The binder covered a surface of the longin domain-containing protein from Peronosporaceae where a helix lies beside a pair of strands. The helix offered lysines and hydrophobic side chains, and the strands a mix of acidic and hydrophobic ones.

Target: MSIFYCVVANSHCPLAEHSNGGDKSMNEFAQKLLKKLNLAEDAVESMDFDGKTYSYRVDNEVAYVCVTNAAFGKSSAALFLKHINQLFDNQFGIRGKATKLKLDMNRDFAPTLKKQMVSLERQ

Starting nanobody: QVQLAESGGGLVQPGGSLRLSCSASGGSAELFFMGWYRQAPGKQRELVASILLGSRSNTNYADSVKGRFTISRDNVEKRVYLEMNNLKPEDTAVYYCNAESADDEYWGQGTQVTVSS

Here is the predicted structure of the unmutated complex.
Amino acid sequence: MSIFYCVVANSHCPLAEHSNGGDKSMNEFAQKLLKKLNLAEDAVESMDFDGKTYSYRVDNEVAYVCVTNAAFGKSSAALFLKHINQLFDNQFGIRGKATKLKLDMNRDFAPTLKKQMVSLERQ
Amino acid sequence: QVQLAESGGGLVQPGGSLRLSCSASGGSAELFFMGWYRQAPGKQRELVASILLGSRSNTNYADSVKGRFTISRDNVEKRVYLEMNNLKPEDTAVYYCNAESADDEYWGQGTQVTVSS
Repeated sequence: MSIFYCVVANSHCPLAEHSNGGDKSMNEFAQKLLKKLNLAEDAVESMDFDGKTYSYRVDNEVAYVCVTNAAFGKSSAALFLKHINQLFDNQFGIRGKATKLKLDMNRDFAPTLKKQMVSLERQ
Repeated sequence: QVQLAESGGGLVQPGGSLRLSCSASGGSAELFFMGWYRQAPGKQRELVASILLGSRSNTNYADSVKGRFTISRDNVEKRVYLEMNNLKPEDTAVYYCNAESADDEYWGQGTQVTVSS
């Protein structure tokens, strides 16, 4: 398992997410990180906590966060989030920035998150 | 246990400047967030400015202080600064340093800032 969790959020709420197993505590920390982000400033960063890497990308007031093991690598996580950003923008455009409905895009985008997360696992 | 030490508060005239400092020491918990909150008498504590402690700064400001206050960190130490310019009587409050780890939240004892003629 290399990517354990991914969540997409705007300044109002989470929009879509997928968990690929793992510990609830890592999902909870990813949510804490989301609440602290300033989405007015674009960013690509990673943080190491408790043996996991928490990576985030902010683009045009939308945040993309994933949780990986250290072996996955911070550069690979950044590329993964860039790809998720491209897929999200292609599907939703500016609607993703504007909606105030929690998990508004989850039904439509969680399968995409799952597919991309699974396709990067190496067994 | 993480301990926070604040400094830099005081009395200043309107239009003046102060620089607050907060250092984090002790404990083994990795901090991901530091910030400044303030509380005036009879009011709720409010966020003034905050910074994520990743490799690049991600900062937030209350609307009332944007353009006047700047939060920054020392890249070498667990220390943050709040540069406060063009101070107004409305900025009078006790300013608290705050820090968070994954599991816990820490607070300093507070430093008084008074803006008065």

All structures and binding outcomes here were computed, not measured. Edits refer to the nanobody, numbered sequentially rather than by an antibody scheme. Each variant was built on the baseline, the best design up to that point.

## Variant 1: F32L/L53I/T59V/E100L

In CDR1, Phe32 packed against target Phe29, Lys36 and Phe49. In CDR2, Leu53 grazed target Met47 and Thr59 made a backbone hydrogen bond to target Asn38, while Glu100 in CDR3 formed a salt bridge with target Lys36. With these edits, the binder was predicted to rank far below the baseline. No reliable pose emerged, but losing an aromatic ring and a charge pair could both have mattered.

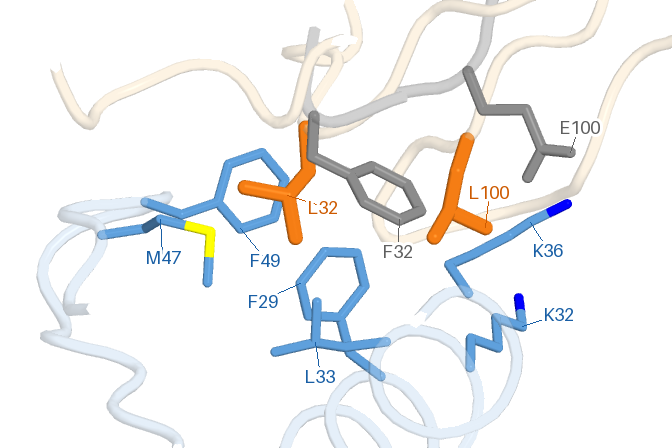
F32L and E100L near target Phe29, Lys36 and Phe49, with old side chains gray, new ones orange and target residues blue. Each close-up shows one of several predicted models, with close polar atoms joined by dashes; some don't hold up in repeat predictions, and the text doesn't count them.

## Variant 2: L52D/S55R/R56L/E100F

Leu52 in CDR2 lay against target Leu33, Lys36 and Leu37. Ser55 and Arg56 bonded to target Glu45, and Glu100 paired with target Lys36. For predicted binding, the set was strongly detrimental. The complex could not be modelled confidently; a carboxylate among the target's leucines was one plausible cause.

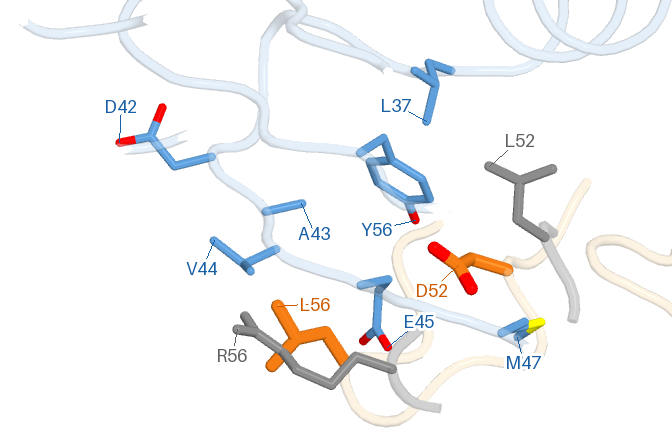
L52D and R56L near target Leu37, Glu45 and Met47.

## Variant 3: E30D/L52I/S57Y/N58F

Glu30 rested on target Phe49, Leu52 met the helix, and Ser57 had no lasting contact. Asn58 packed on target Leu37 and Asn38, hydrogen-bonding to the latter's backbone. This variant was predicted to bind far worse. Its placement was uncertain, although a phenylalanine side chain could not have supplied Asn58's hydrogen bond.

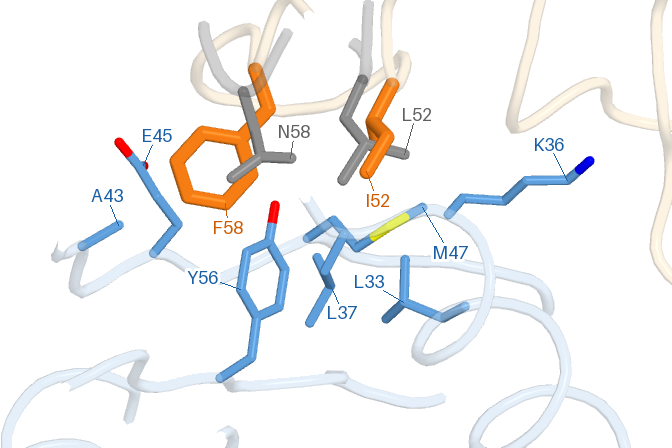
L52I and N58F near target Leu33, Lys36 and Leu37.

## Variant 4: F32Y/A102S

Both Phe32 and CDR3's Ala102 touched target Phe29, and the Ala102 backbone bonded to target Lys32. Predicted binding stayed about level, and the baseline was kept. Tyr32 retained target Phe29 and Lys36 but lost Phe49, which Ser102 picked up while keeping the backbone bond. The added hydroxyls seemed tolerable.

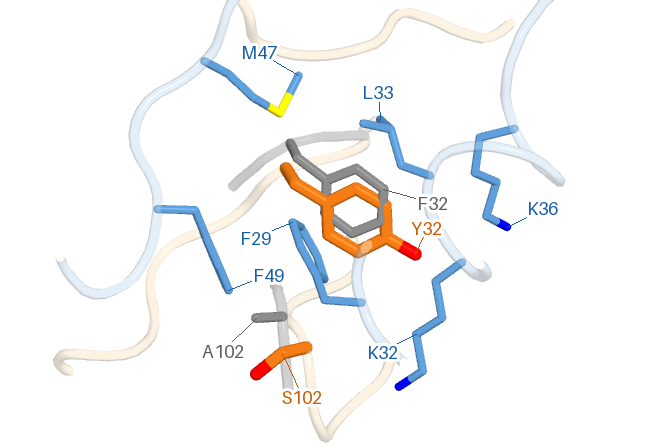
F32Y and A102S near target Phe29, Lys32 and Phe49.

## Variant 5: F32L/G54N

Phe32 spanned the target's Phe29 and Phe49, whereas Gly54 only brushed target Met47. After these edits, a large loss in affinity was predicted, with no dependable pose. Leucine may have filled the aromatic patch poorly, or the loop may have needed glycine's flexibility.

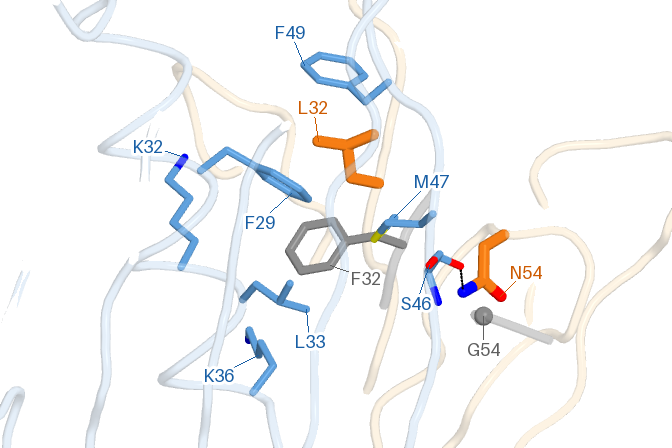
F32L and G54N near target Phe29, Met47 and Phe49.

## Variant 6: N58Q

Asn58 contacted target Leu37 and Asn38. With N58Q, the binder was expected to rank alongside the baseline, which was retained. The longer amide preserved the packing and the bond to the target's Asn38 backbone, probably explaining the tolerance. Nearby, Leu52 traded target Lys36 for target Tyr56.

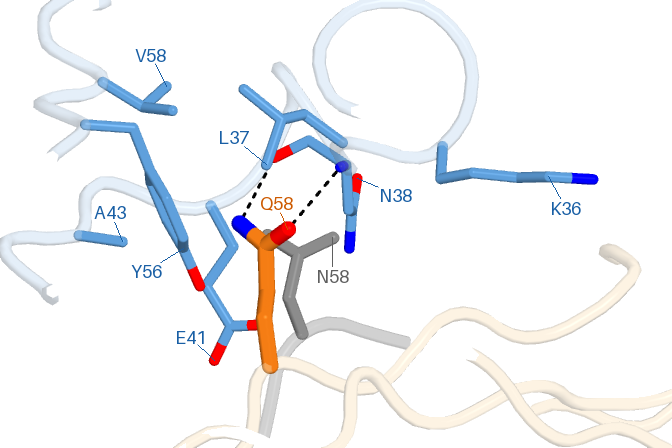
N58Q near target Leu37, Asn38 and Glu41.

## Variant 7: L52H

Leu52 sat against target Leu33, Lys36 and Leu37. For predicted binding, L52H was severely detrimental, leaving no credible pose. This single edit suggested that a flat, polar ring fitted poorly in a site suited to leucine's shape and hydrophobicity.

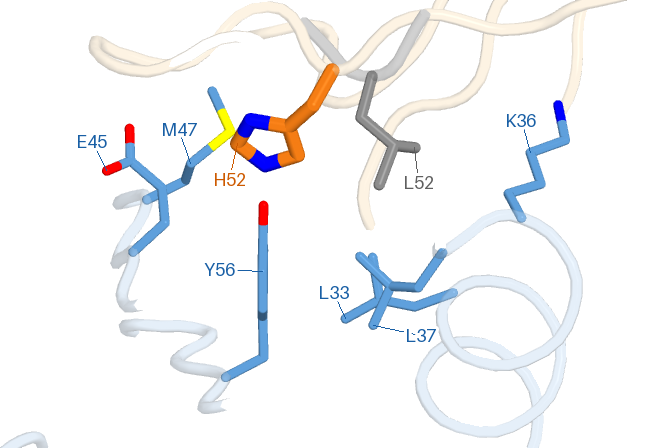
L52H near target Leu33, Lys36 and Leu37.

## Variant 8: L31I/F32L/F33M/S101H

Phe32 and Phe33 both packed on target Lys36. Leu31 skimmed target Phe49, and Ser101 skimmed target Lys32. The variant was predicted to bind much more weakly and could not be placed reliably. Every variant carrying F32L had now fared badly, though always alongside other edits.

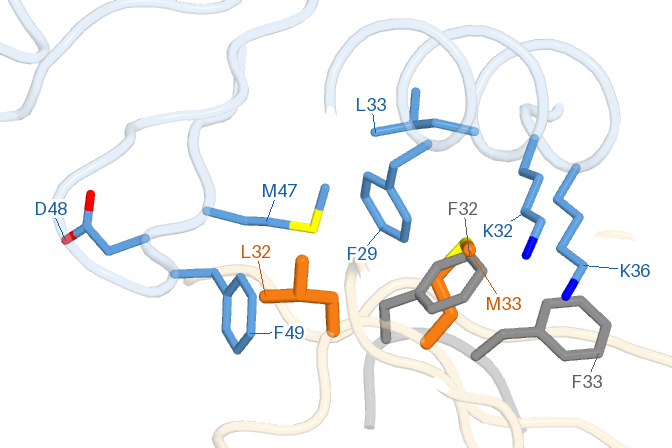
F32L and F33M near target Phe29, Lys36 and Phe49.

## Variant 9: E30L/L52K/S55N/D103Y

Glu30 touched target Phe49, Leu52 the helix, and Ser55 target Glu45; Asp103 in CDR3 scarcely reached target Lys32. Predicted binding dropped sharply. Without a trustworthy pose the cause stayed open, but Lys52 would have put positive charge beside the target's leucines and Lys36.

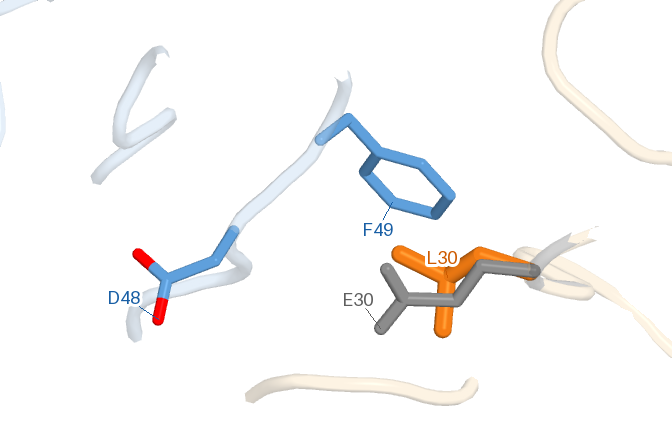
E30L, overlaid on the baseline pose, near target Asp48 and Phe49.

## Variant 10: F33I/L52E/S57W/E100D

Phe33, Leu52 and Glu100 all met target Lys36, while Ser57 had no stable partner. After these edits, the binder was expected to lose much of its affinity. No convincing complex resulted. Glu52 brought charge to a hydrophobic site, and Asp100 may have been too short for the salt bridge.

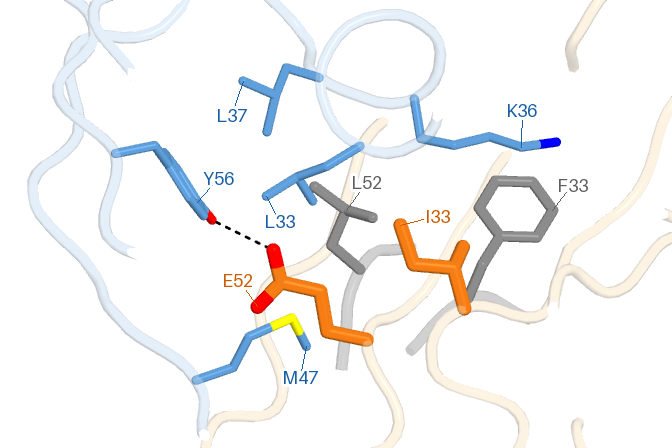
L52E and F33I near target Leu33, Lys36 and Leu37.

## Variant 11: F33M/G54M/S55K/N58S

Phe33 leaned on target Lys36 and Gly54 lay close to target Met47. Ser55 and Asn58 hydrogen-bonded to target Glu45 and Asn38, respectively. With this set, the binder likely ranked far below the baseline. The pose was unresolved, so no contact explained the predicted loss.

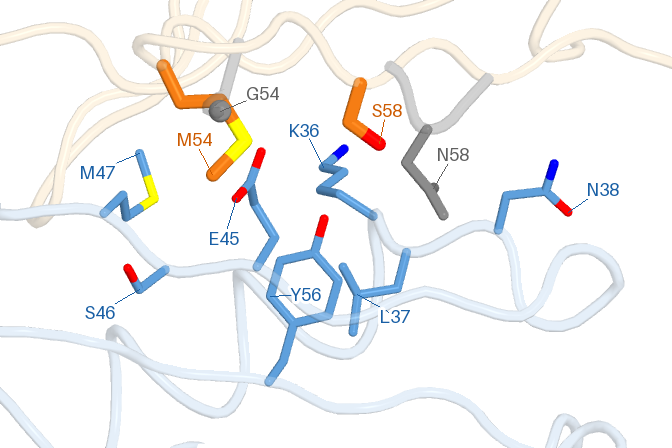
G54M and N58S near target Asn38, Glu45 and Met47.

## Variant 12: D103Y

Asp103 made only glancing contact with target Lys32. For predicted binding, D103Y alone was beneficial, and it entered the baseline. Tyr103 packed on target Phe49 and hydrogen-bonded to target Asp50, although Arg56 lost its packing and salt bridge with target Glu45. Tyrosine probably suited this spot by offering a ring to one neighbour and a hydroxyl to the other. Variant 9's other edits had apparently masked the benefit.

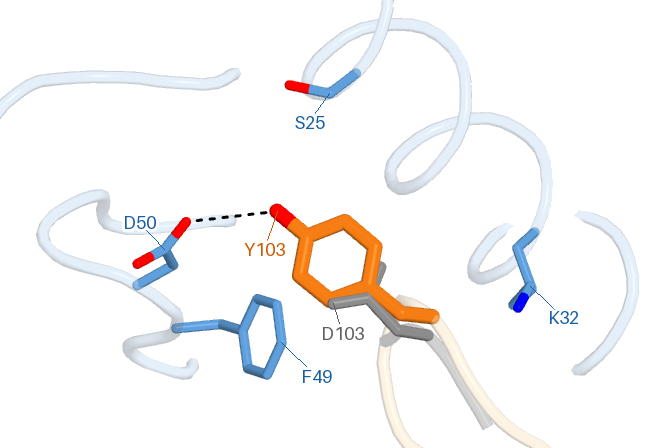
D103Y near target Lys32, Phe49 and Asp50.

## Variant 13: F33Q/E100W

Phe33 packed on target Lys36, and Glu100 now formed salt bridges with target Lys32 and Lys36. This variant was predicted to bind far worse and had no secure pose. Both edits altered partners of Lys36, and tryptophan could not have replaced the charge pairing.

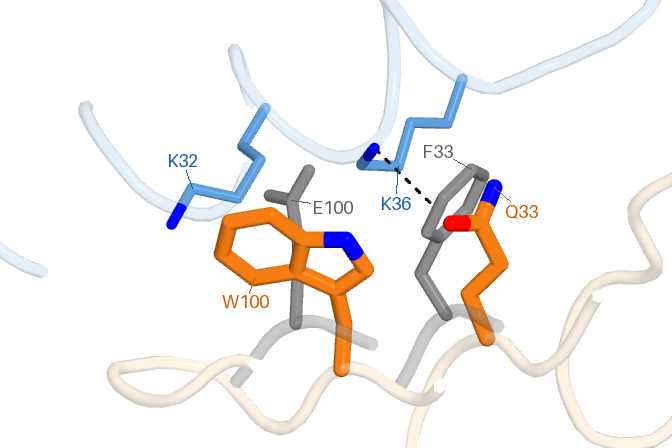
E100W and F33Q near target Lys32 and Lys36.

## Variant 14: F33D/S55R

Phe33 contacted target Lys36, while Ser55 bonded to target Glu45 through backbone and side chain. Computed binding fell steeply, and the pose became uncertain. Each new charge was opposite to that of its target neighbour, so charge matching alone seemed insufficient.

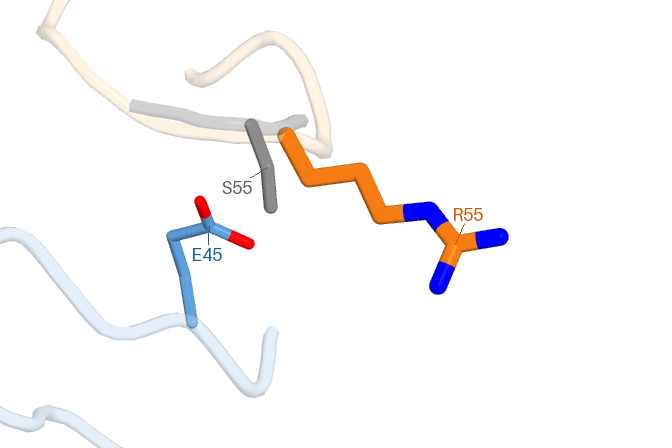
S55R, overlaid on the baseline pose, near target Glu45.

## Variant 15: F33Y/A102M

Phe33 lay along target Lys36. Ala102 touched target Phe29 and Phe49, with a backbone bond to target Lys32. After these edits, a gain in affinity was predicted, and both joined the baseline. Tyr33 preserved the ring against Lys36. Met102 kept Phe29 and the backbone bond, exchanging Phe49 for target Ser25. Its longer side chain may have covered the helix better, but neither edit was tested alone.

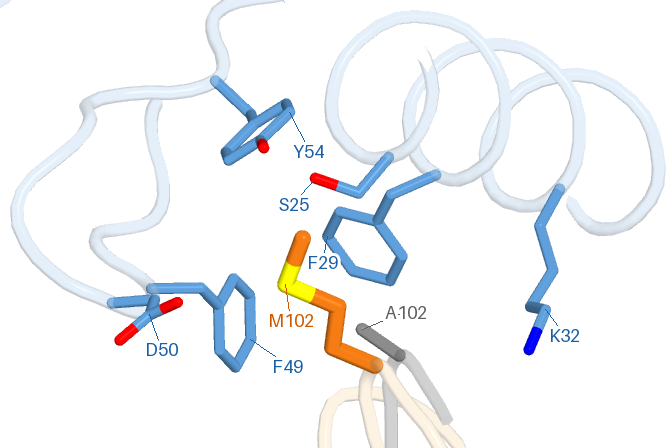
A102M near target Ser25, Phe29 and Lys32.

## Variant 16: S55E/R56L/N58Q/E105D

Ser55 and Arg56 hydrogen-bonded to target Glu45, Asn58 engaged target Asn38, and Glu105 in CDR3 had no persistent contact. With these edits, the binder was predicted to rank above the baseline, and all were carried forward.

Glu55 and Leu56 kept the backbone bonds to Glu45, Leu56 added packing there, and Gln58 still held Asn38. Asp105 formed a salt bridge with target Lys32, on which Glu100 now also packed. Leu52 lost its contacts with target Leu33, Lys36 and Leu37. Closer engagement of Lys32 may have helped, though no edit could be credited individually.

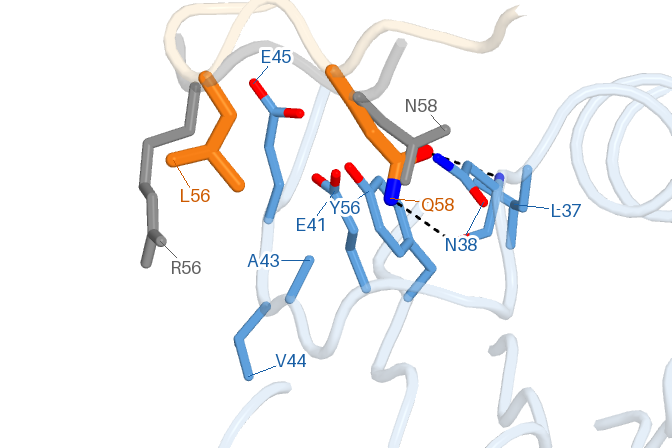
N58Q and R56L near target Asn38, Val44 and Glu45.

## Variant 17: L52F/G54I/L56R/S101L

Leu52 now packed on target Tyr56, and Gly54 grazed target Glu45 and Met47. Leu56 and Ser101 made backbone bonds to target Glu45 and Lys32, respectively. For predicted binding, the combination was highly detrimental, and no firm pose was found. Added bulk at positions 52, 54 and 101 may have crowded the interface; arginine at 56 had been accommodated earlier.

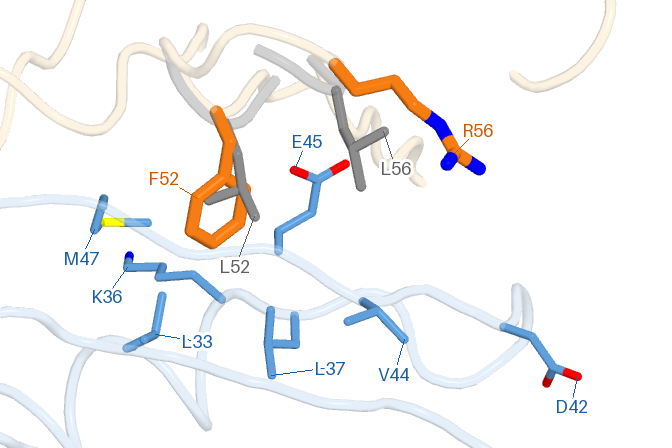
L52F and L56R near target Leu33, Leu37 and Glu45.

## What the predictions favored

Variant 16 was the best design. It carried F33Y/S55E/R56L/N58Q/A102M/D103Y/E105D, had a confidently modelled interface, and was predicted to bind far better than the starting nanobody.

Final nanobody: QVQLAESGGGLVQPGGSLRLSCSASGGSAELFYMGWYRQAPGKQRELVASILLGELSQTNYADSVKGRFTISRDNVEKRVYLEMNNLKPEDTAVYYCNAESMYDDYWGQGTQVTVSS

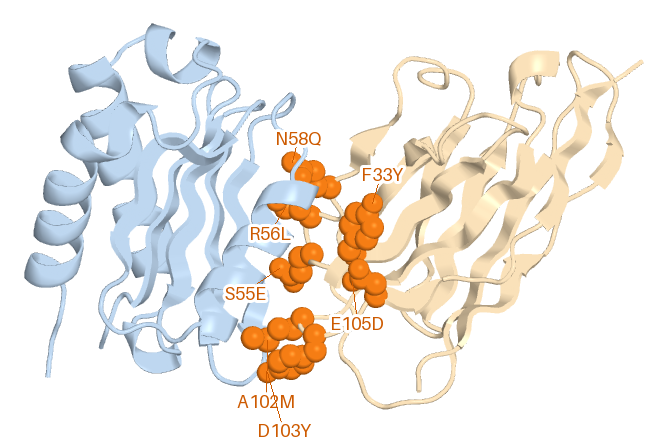
The final complex, with the target pale blue, the binder pale orange and changed side chains as orange spheres.

The predictions favored aromatic rings at binder positions 32 and 33, against the target's Phe29, Lys36 and Phe49. In CDR3, they favored acids at 100 and 105 facing the target's lysines, with methionine at 102 on target Phe29. Tyrosine at 103, reaching target Asp50, was the only improvement isolated as a single edit.

In CDR2, they favored leucine at 52, glycine at 54 and an amide at 58 beside target Asn38. Backbone bonds from 55 and 56 to target Glu45 persisted through side-chain changes, and no salt bridge was required there.

Histidine at 52 was the clearest choice to avoid. Other replacements of Leu52, Gly54 or Glu100, non-aromatic residues at 32 or 33, and positive charge at 55 also accompanied large predicted losses, though only in combination with other edits.